Designing a nanobody against a death-on-curing protein

An aspartate stands out from a helix of the death-on-curing protein of Companilactobacillus, a negative charge on the same stretch as a row of hydrophobic side chains. That helix, the loop after it and parts of other helices form the site for our binder, a 114-residue nanobody.

The target sequence, possibly one domain of the protein: MKNMENKLEKLTYDQIVAIHLAINDSEEITFSEKRLQSNVEFLNQFDNLNVYLTHLFCTIICDDIFAKDNIQTAIVAMDFFLRRNGYCLDLANKEEHKTIMDLVKTIQDSRELKKTELNYIQSRLADCVHPYSD

The starting nanobody: QVQLVESGGGLVQAGGSLRLSCAASGSISGVLMMGWYRQAPGKQRELVAAILSDGRLYYADSVKGRFTLSRDNAKNTVYLQMNSLKPEDTAVYYCNVVALRSYWGQGTQVTVSS

The predicted pose of the binder on its target:
């Protein structure tokens, strides 16, 4: 084991903005800067990789931070975060992609995510996390 | 360690112009976005202008038509041309480069007097 104080590399406000801008093809890019800042601050409390990943995914989708492309932004944000920490998603894997999209539906169908739903989402996302390959 | 070096700020009268520049001290792999944020006292930092890795440009509504972001052929330097400056443009301007790591300059003060 490497070290006991390995600090989780979390996404910053500017990284989430950049990810969304990279995905969004629209000439008009609008989002709630206040809501995004609040969500980044909320996410900063989580120091476990799988817990952080789950909340990152859920908050971008649930809070409609961006006018559109929140789902794609959330998925790319997850992969970006994982890569900062030595992991990644396999976005070309058809079954894992379907797993993630089924989770999106679970999140969108819920008015408020309870602990049981969060634990389920966390477990399913963990199955899609891979070591970062060269 | 890569550092961002900013220059070009200062005091200018309303209607005037300033040109900010930002140079990286070395190579940054996997750049997703480069640009400028600003922060006025007591206000939140806001994105002003950015250029994406594919060349697309973003401008905040408050600066469209007045500010122009450009990148030189060396790829290590971005410029923000600020024309028709207004007192509300007064802020500290921060160069930002987004890759797997987030890079920030130390900030340069722009003050627009009426």

Nothing here has been tested at the bench, and all structures and effects on binding are a model's predictions. Residues are numbered sequentially along each chain, not by an antibody scheme.

At the start, the binder's CDR3 and nearby framework gather around that aspartate, Asp14, and its neighbour Gln15. CDR1 lies on the target's Ala18 to Ala22, and CDR2 reaches from Leu21 into the loop. Each round mutates the best design so far, called the incumbent.

Round 1. Carrying Y58N, L100T and S102V, the nanobody is predicted to bind far more weakly than the incumbent. In the starting binder, Tyr58 rests on the target's Leu21 and Ile29, Leu100 leans on Phe80, and Ser102 hydrogen-bonds to Asp14. The variant has no reliable pose, so its contacts cannot be read. Valine lacks serine's hydroxyl and threonine has less reach than leucine, but we cannot divide the blame.

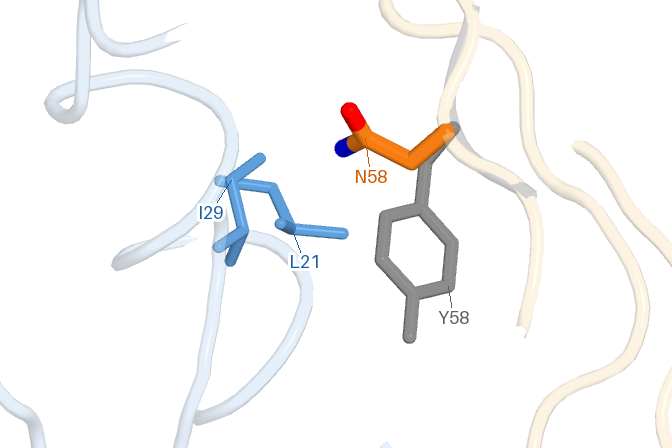
Y58N laid onto the earlier pose beside the target's Leu21 and Ile29, with the old side chain gray, the new one orange and target residues blue. Each close-up shows one of several predicted models, with close polar atoms joined by dashes; some don't hold up in repeat predictions, and the text doesn't count them.

Round 2. In terms of predicted binding, L52F with N96R makes the nanobody far inferior to the incumbent. The binder's Leu52 sits against the target's Leu21, and its Asn96 hydrogen-bonds to Asp14; after mutation, the model cannot place the binder with confidence. Arginine beside aspartate sounds attractive, but it may be too long for a spot that asparagine already spans. The rigid ring at position 52 could also be responsible.

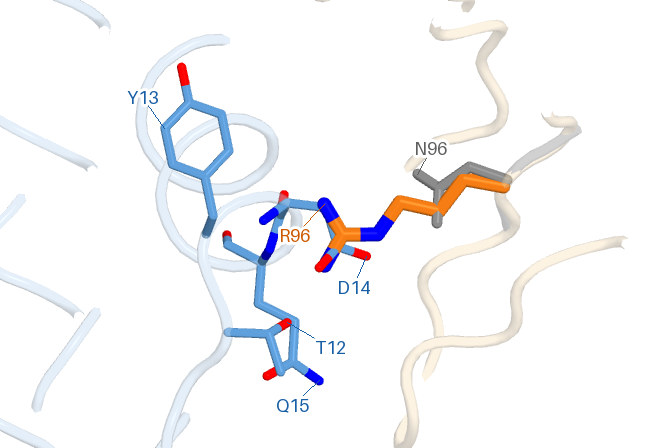
N96R laid onto the earlier pose, with the target's Thr12, Tyr13, Asp14 and Gln15.

Round 3. If R56K and S102E are engineered into the binder, the target is expected to find it a much looser partner. The binder's Arg56 forms a salt bridge with the target's Asp25 and hydrogen-bonds to the backbone of Ala22 and Asn24. No dependable pose emerges for the variant. Lysine keeps the positive charge, whereas glutamate at 102 would bring a negative charge up to the target's Asp14, which makes repulsion a plausible cause.

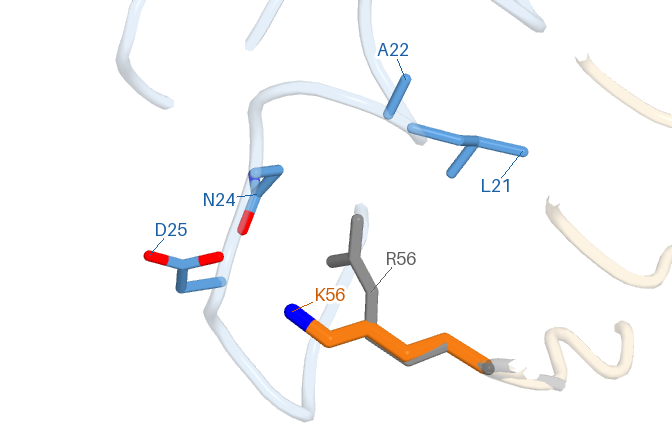
R56K laid onto the earlier pose, with the target's Leu21, Ala22, Asn24 and Asp25.

Round 4. Owing to L52P, V98N and L100S, the modelled complex weakens greatly. These mutations replace hydrophobic side chains across the interface: the binder's Leu52 on the target's Leu21, Val98 on Asp14, Gln15 and Ala18, and Leu100 on Phe80. The new pose is uncertain. Lost nonpolar surface is a reasonable inference, and proline may also distort CDR2.

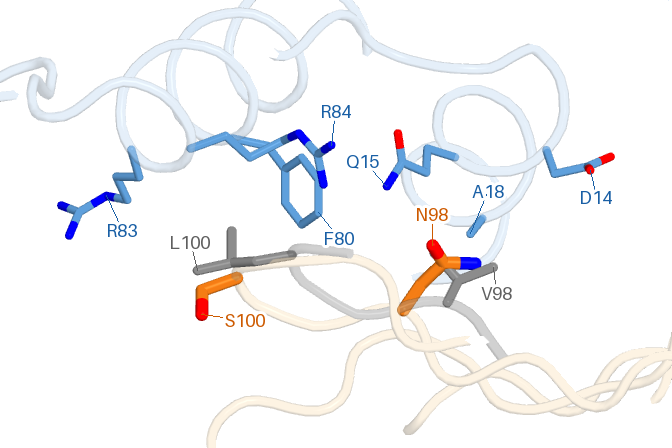
V98N and L100S with the target's Asp14, Gln15, Ala18, Phe80, Arg83 and Arg84.

Round 5. With N96E and V98P, the nanobody is computed to be a far weaker binder than the incumbent. Both original side chains touch the target's Asp14, and the variant settles into no trustworthy pose. Glutamate cannot donate the hydrogen bond that asparagine supplies and would face a like charge, while proline restricts the CDR3 backbone. Either could be enough.

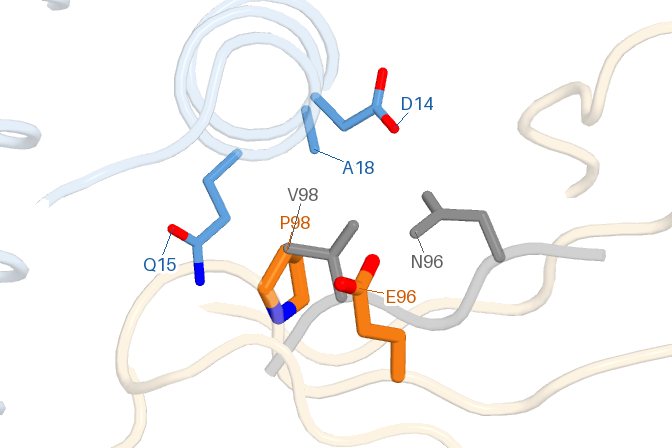
V98P and N96E with the target's Asp14, Gln15 and Ala18.

Round 6. As a partner for the target, the nanobody with L32Q and L100V is predicted to fall well below the incumbent. The binder's Leu32 covers the target's Ala18, Ile19 and Ala22, a nonpolar patch with little to offer a glutamine amide. Valine at 100 stays hydrophobic but may fall short of the target's Phe80. Without a credible pose, both explanations remain conjecture.

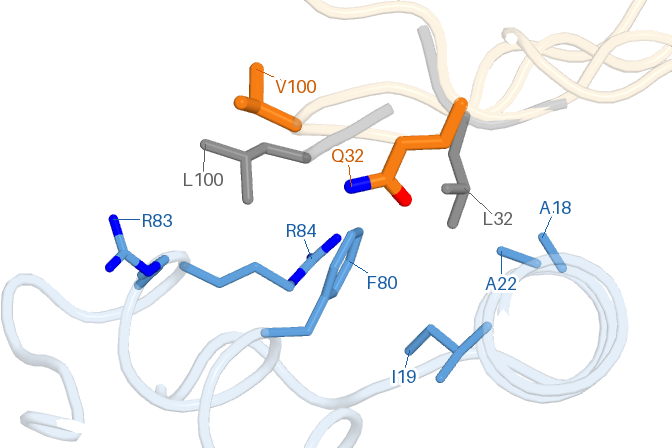
L100V and L32Q laid onto the earlier pose, with the target's Ala18, Ile19, Ala22, Phe80, Arg83 and Arg84.

Round 7. Build in L32W, V98H and S102L, and the target is expected to hold the binder much more loosely. The binder's Leu32, Val98 and Ser102 all lie directly against the target helix bearing Asp14 and Ala18, and every replacement is larger. The model finds no convincing placement. Crowding is a likely contributor, and leucine also removes the hydroxyl that bonds to the target's Asp14.

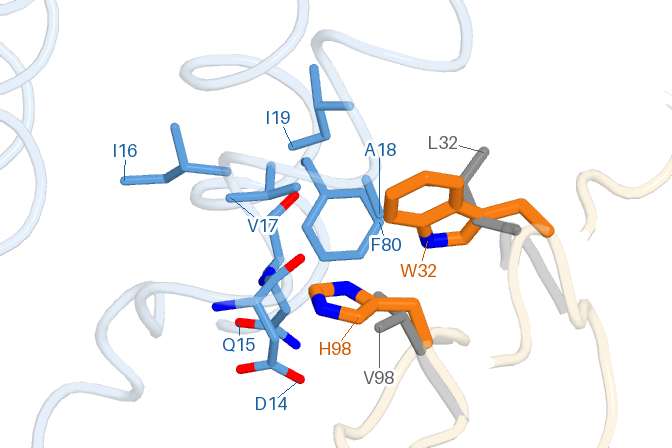
L32W and V98H laid onto the earlier pose, with the target's Asp14 through Ile19 and Phe80.

Round 8. With R56K, Y59F and L100Y, the predicted complex strengthens, and this variant becomes the incumbent. The binder's Tyr100 keeps its backbone hydrogen bonds to the target's Gln15 and Arg84, but lies against Arg83 and Arg84 instead of Phe80. Lys56 gives up the salt bridge to the target's Asp25 and bonds to the backbone of Leu21 and Asn24. Position 59 has no persistent contact before or after, and the binder's Ser102 stops resting against Gln15. No single mutation can claim the gain, but R56K is evidently acceptable here, which points suspicion in round 3 toward S102E.

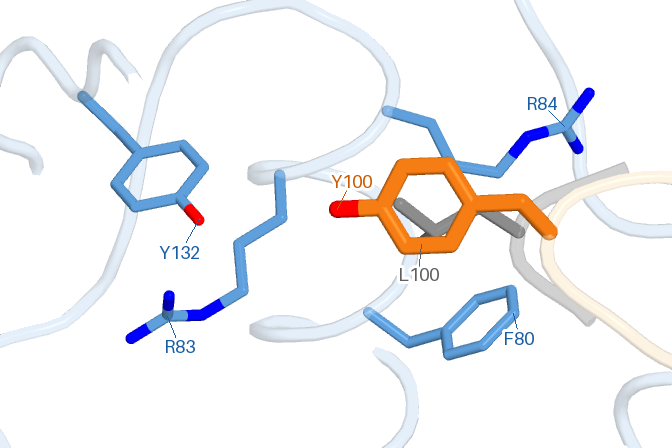
L100Y with the target's Phe80, Arg83, Arg84 and Tyr132.

Round 9. Carrying L52M and R101N, the nanobody is predicted to bind more strongly than the incumbent, and both mutations are kept. The binder's Met52 touches the target's Leu21 and Ala22, just as leucine does in the round 8 design. Arg101 only grazes the target's Glu9 and Gln15, and Asn101 only grazes Gln15 and Arg84. These contacts do not explain the gain, though a flexible methionine may fit more easily, and losing a positive charge near the target's arginines may help.

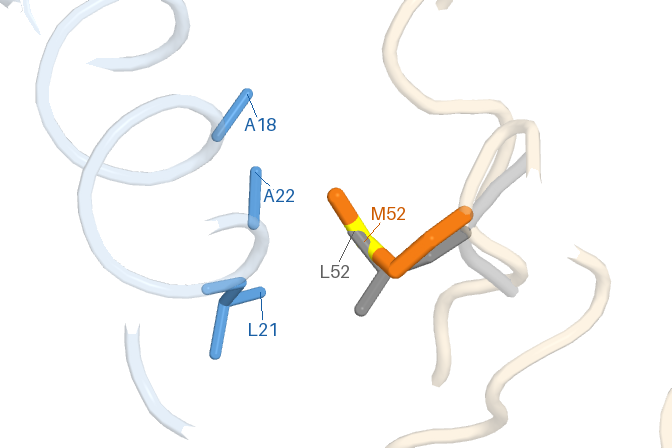
L52M with the target's Ala18, Leu21 and Ala22.

Round 10. In computed binding, D54S with Y58N makes the nanobody superior to the incumbent, which it replaces. Position 54 has no lasting target contact in either form, and Asn58 meets the target's Leu21 and Ile29 as tyrosine does. The new contacts appear nearby: the binder's Met52 reaches Ala18, Lys56 bonds to the backbone of Ser26, and Phe59 pairs backbone to backbone with Glu27. Perhaps a smaller residue at 58, or one less negative charge, lets CDR2 settle against the acidic target loop. Notice that Y58N also appears in round 1, with different companions and the opposite outcome.

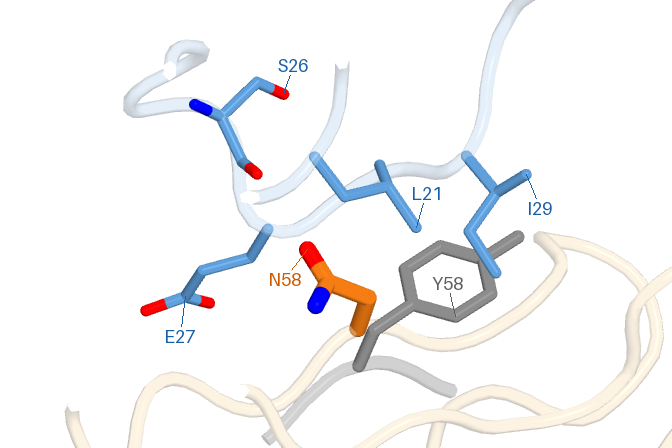
Y58N with the target's Leu21, Ser26, Glu27 and Ile29.

Round 11. If L32Y and N96P are introduced, the target is predicted to find a far looser partner, and the incumbent stays. The binder's Tyr32 touches the target's Phe80 in place of Ala18, Ile19 and Ala22. Pro96 has no sustained contact, so asparagine's hydrogen bond to the target's Asp14 is gone. A new bond from the binder's Asn58 to the backbone of Ser26 apparently cannot offset these losses along the helix.

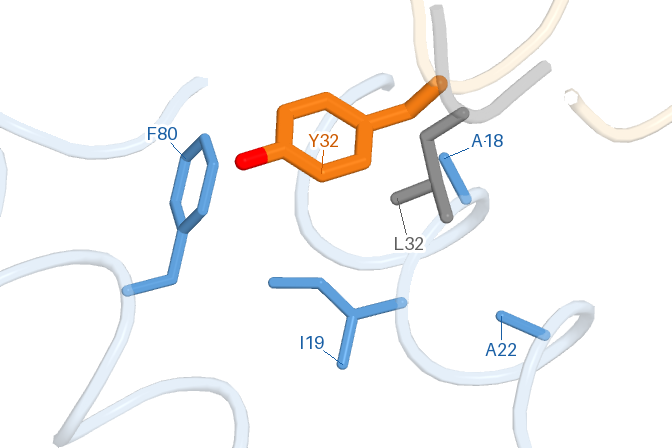
L32Y with the target's Ala18, Ile19, Ala22 and Phe80.

Round 12. Owing to N58K and Y100L, the modelled complex strengthens, giving a new incumbent. The binder's Lys58 keeps contact with the target's Leu21 and Ile29, adds Glu27, and hydrogen-bonds to the backbone of Leu21, Asn24 and Ser26. Lysine suits such a place, since its chain can lie on nonpolar surface while its ammonium group reaches carbonyl oxygens. The binder's Lys56 loses its bonds to Leu21 and Asn24, as though handing over the job, and Met52 leaves Ala18. The restored Leu100 gives up tyrosine's bond to the backbone of the target's Arg84 but lies against Phe80, Arg83 and Arg84. Either mutation may contribute.

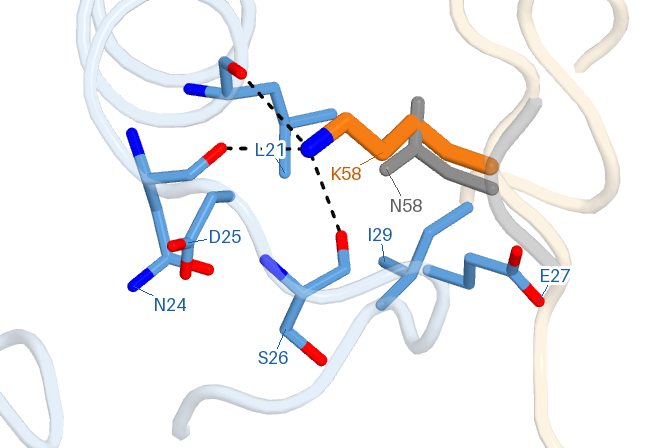
N58K with the target's Leu21, Asn24, Asp25, Ser26, Glu27 and Ile29.

Round 13. Bearing N96L and L100F, the nanobody is expected to be a weaker binder than the incumbent, so neither is kept. The binder's Phe100 reproduces leucine's contacts, whereas Leu96 loses touch with the target's Asp14, making position 96 the likelier cause. The surroundings adjust: the binder's Tyr37 bonds to Asp14 but leaves Tyr13, Leu32 trades Ala22 for Phe80, and Lys58 adds a bond to Asn24.

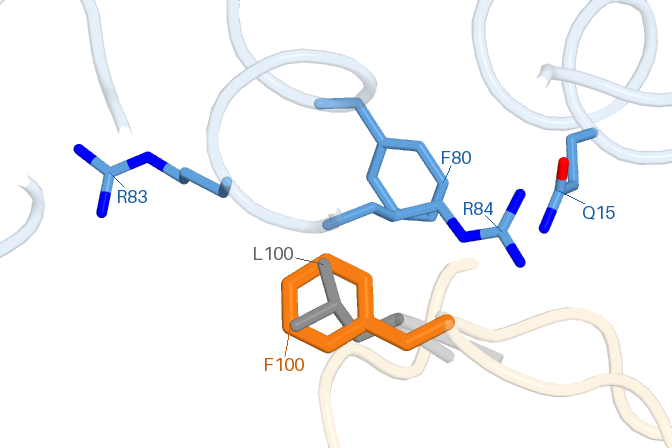
L100F with the target's Gln15, Phe80, Arg83 and Arg84.

Round 14. For predicted binding, V98I with S102T leaves the nanobody far inferior to the incumbent, although each adds only one carbon. The binder's Ile98 touches the same target residues as valine, but Thr102 loses the hydrogen bond to Asp14 and only brushes Gln15. The binder's Tyr37 also comes away from Tyr13 and Asp14, even as Leu32 gains Phe80 and the Ala99 backbone bonds to Gln15. We may infer that the fit around the aspartate has little room to spare.

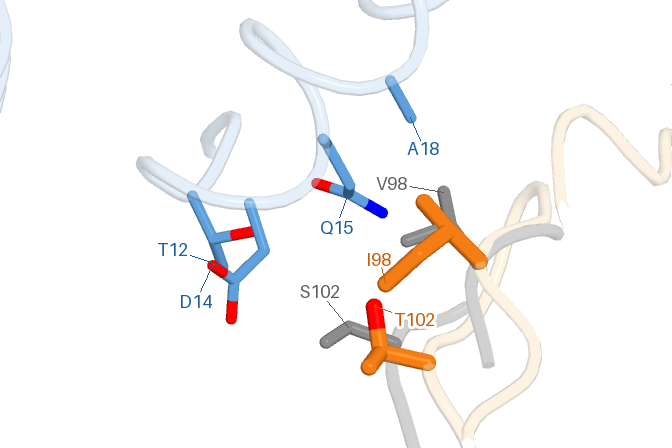
V98I and S102T with the target's Thr12, Asp14, Gln15 and Ala18.

Round 15. If M33F, K58L and F59V are engineered in, the target is expected to find the binder a much looser partner than the incumbent. The binder's Phe33 adds the target's Leu21 to methionine's contact with Ala18. Leu58 still touches Leu21 and Glu27, but loses Ile29 and all of lysine's hydrogen bonds, and Val59 lacks phenylalanine's backbone pairing with Glu27 and Ile29. The binder's Lys56 regains a bond to Asn24, yet the loosened hold on the target loop probably dominates.

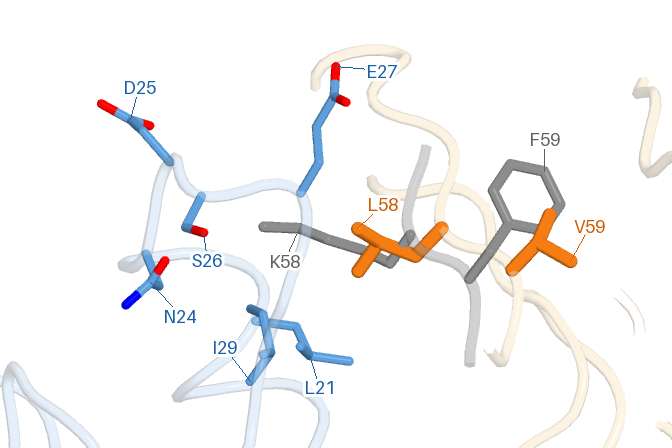
K58L and F59V with the target's Leu21, Asn24, Asp25, Ser26, Glu27 and Ile29.

The best design is therefore that of round 12, which differs from the start by L52M, D54S, R56K, Y58K, Y59F and R101N. It is predicted to bind far better than the starting nanobody, with a confidently modelled interface.

Its sequence: QVQLVESGGGLVQAGGSLRLSCAASGSISGVLMMGWYRQAPGKQRELVAAIMSSGKLKFADSVKGRFTLSRDNAKNTVYLQMNSLKPEDTAVYYCNVVALNSYWGQGTQVTVSS

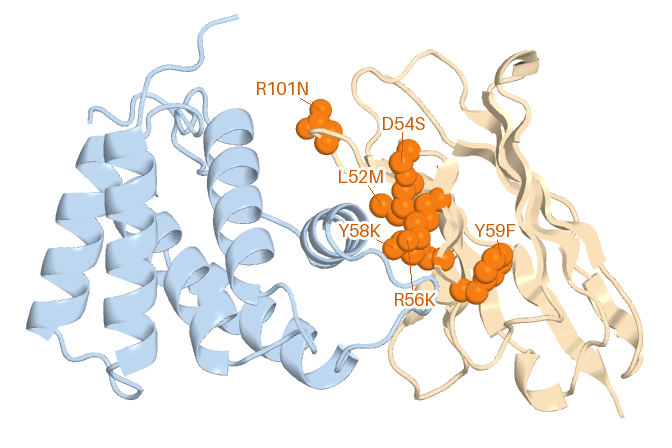
The whole final complex, with the target pale blue, the binder pale orange and the side chains that differ from the start as orange spheres.

What does this target want from a binder? Because mutations always come in groups, the lessons for single positions are inferences. Around the target's Asp14 and Gln15, the predictions favor compact hydrogen-bond donors, Asn96 and Ser102, with a small hydrophobic Val98 and the framework's Tyr37 and Trp104 alongside. On the nonpolar face from Ala18 to Ala22, they favor the binder's aliphatic Leu32, Met33 and Met52. Position 100 suits a sizeable side chain, leucine in the best design, lying against the target's Phe80, Arg83 and Arg84, while the binder's Asn101 bonds to Arg84. At the target loop they favor a long, positively charged donor, Lys58, beside Phe59, whose backbone pairs with Glu27 and Ile29.

The predictions disfavor extra bulk or negative charge near the target's Asp14, proline at binder positions 52, 96 and 98, polar or aromatic replacements at 32, short side chains at 100, and changes that give up the backbone hydrogen bonds to the target loop.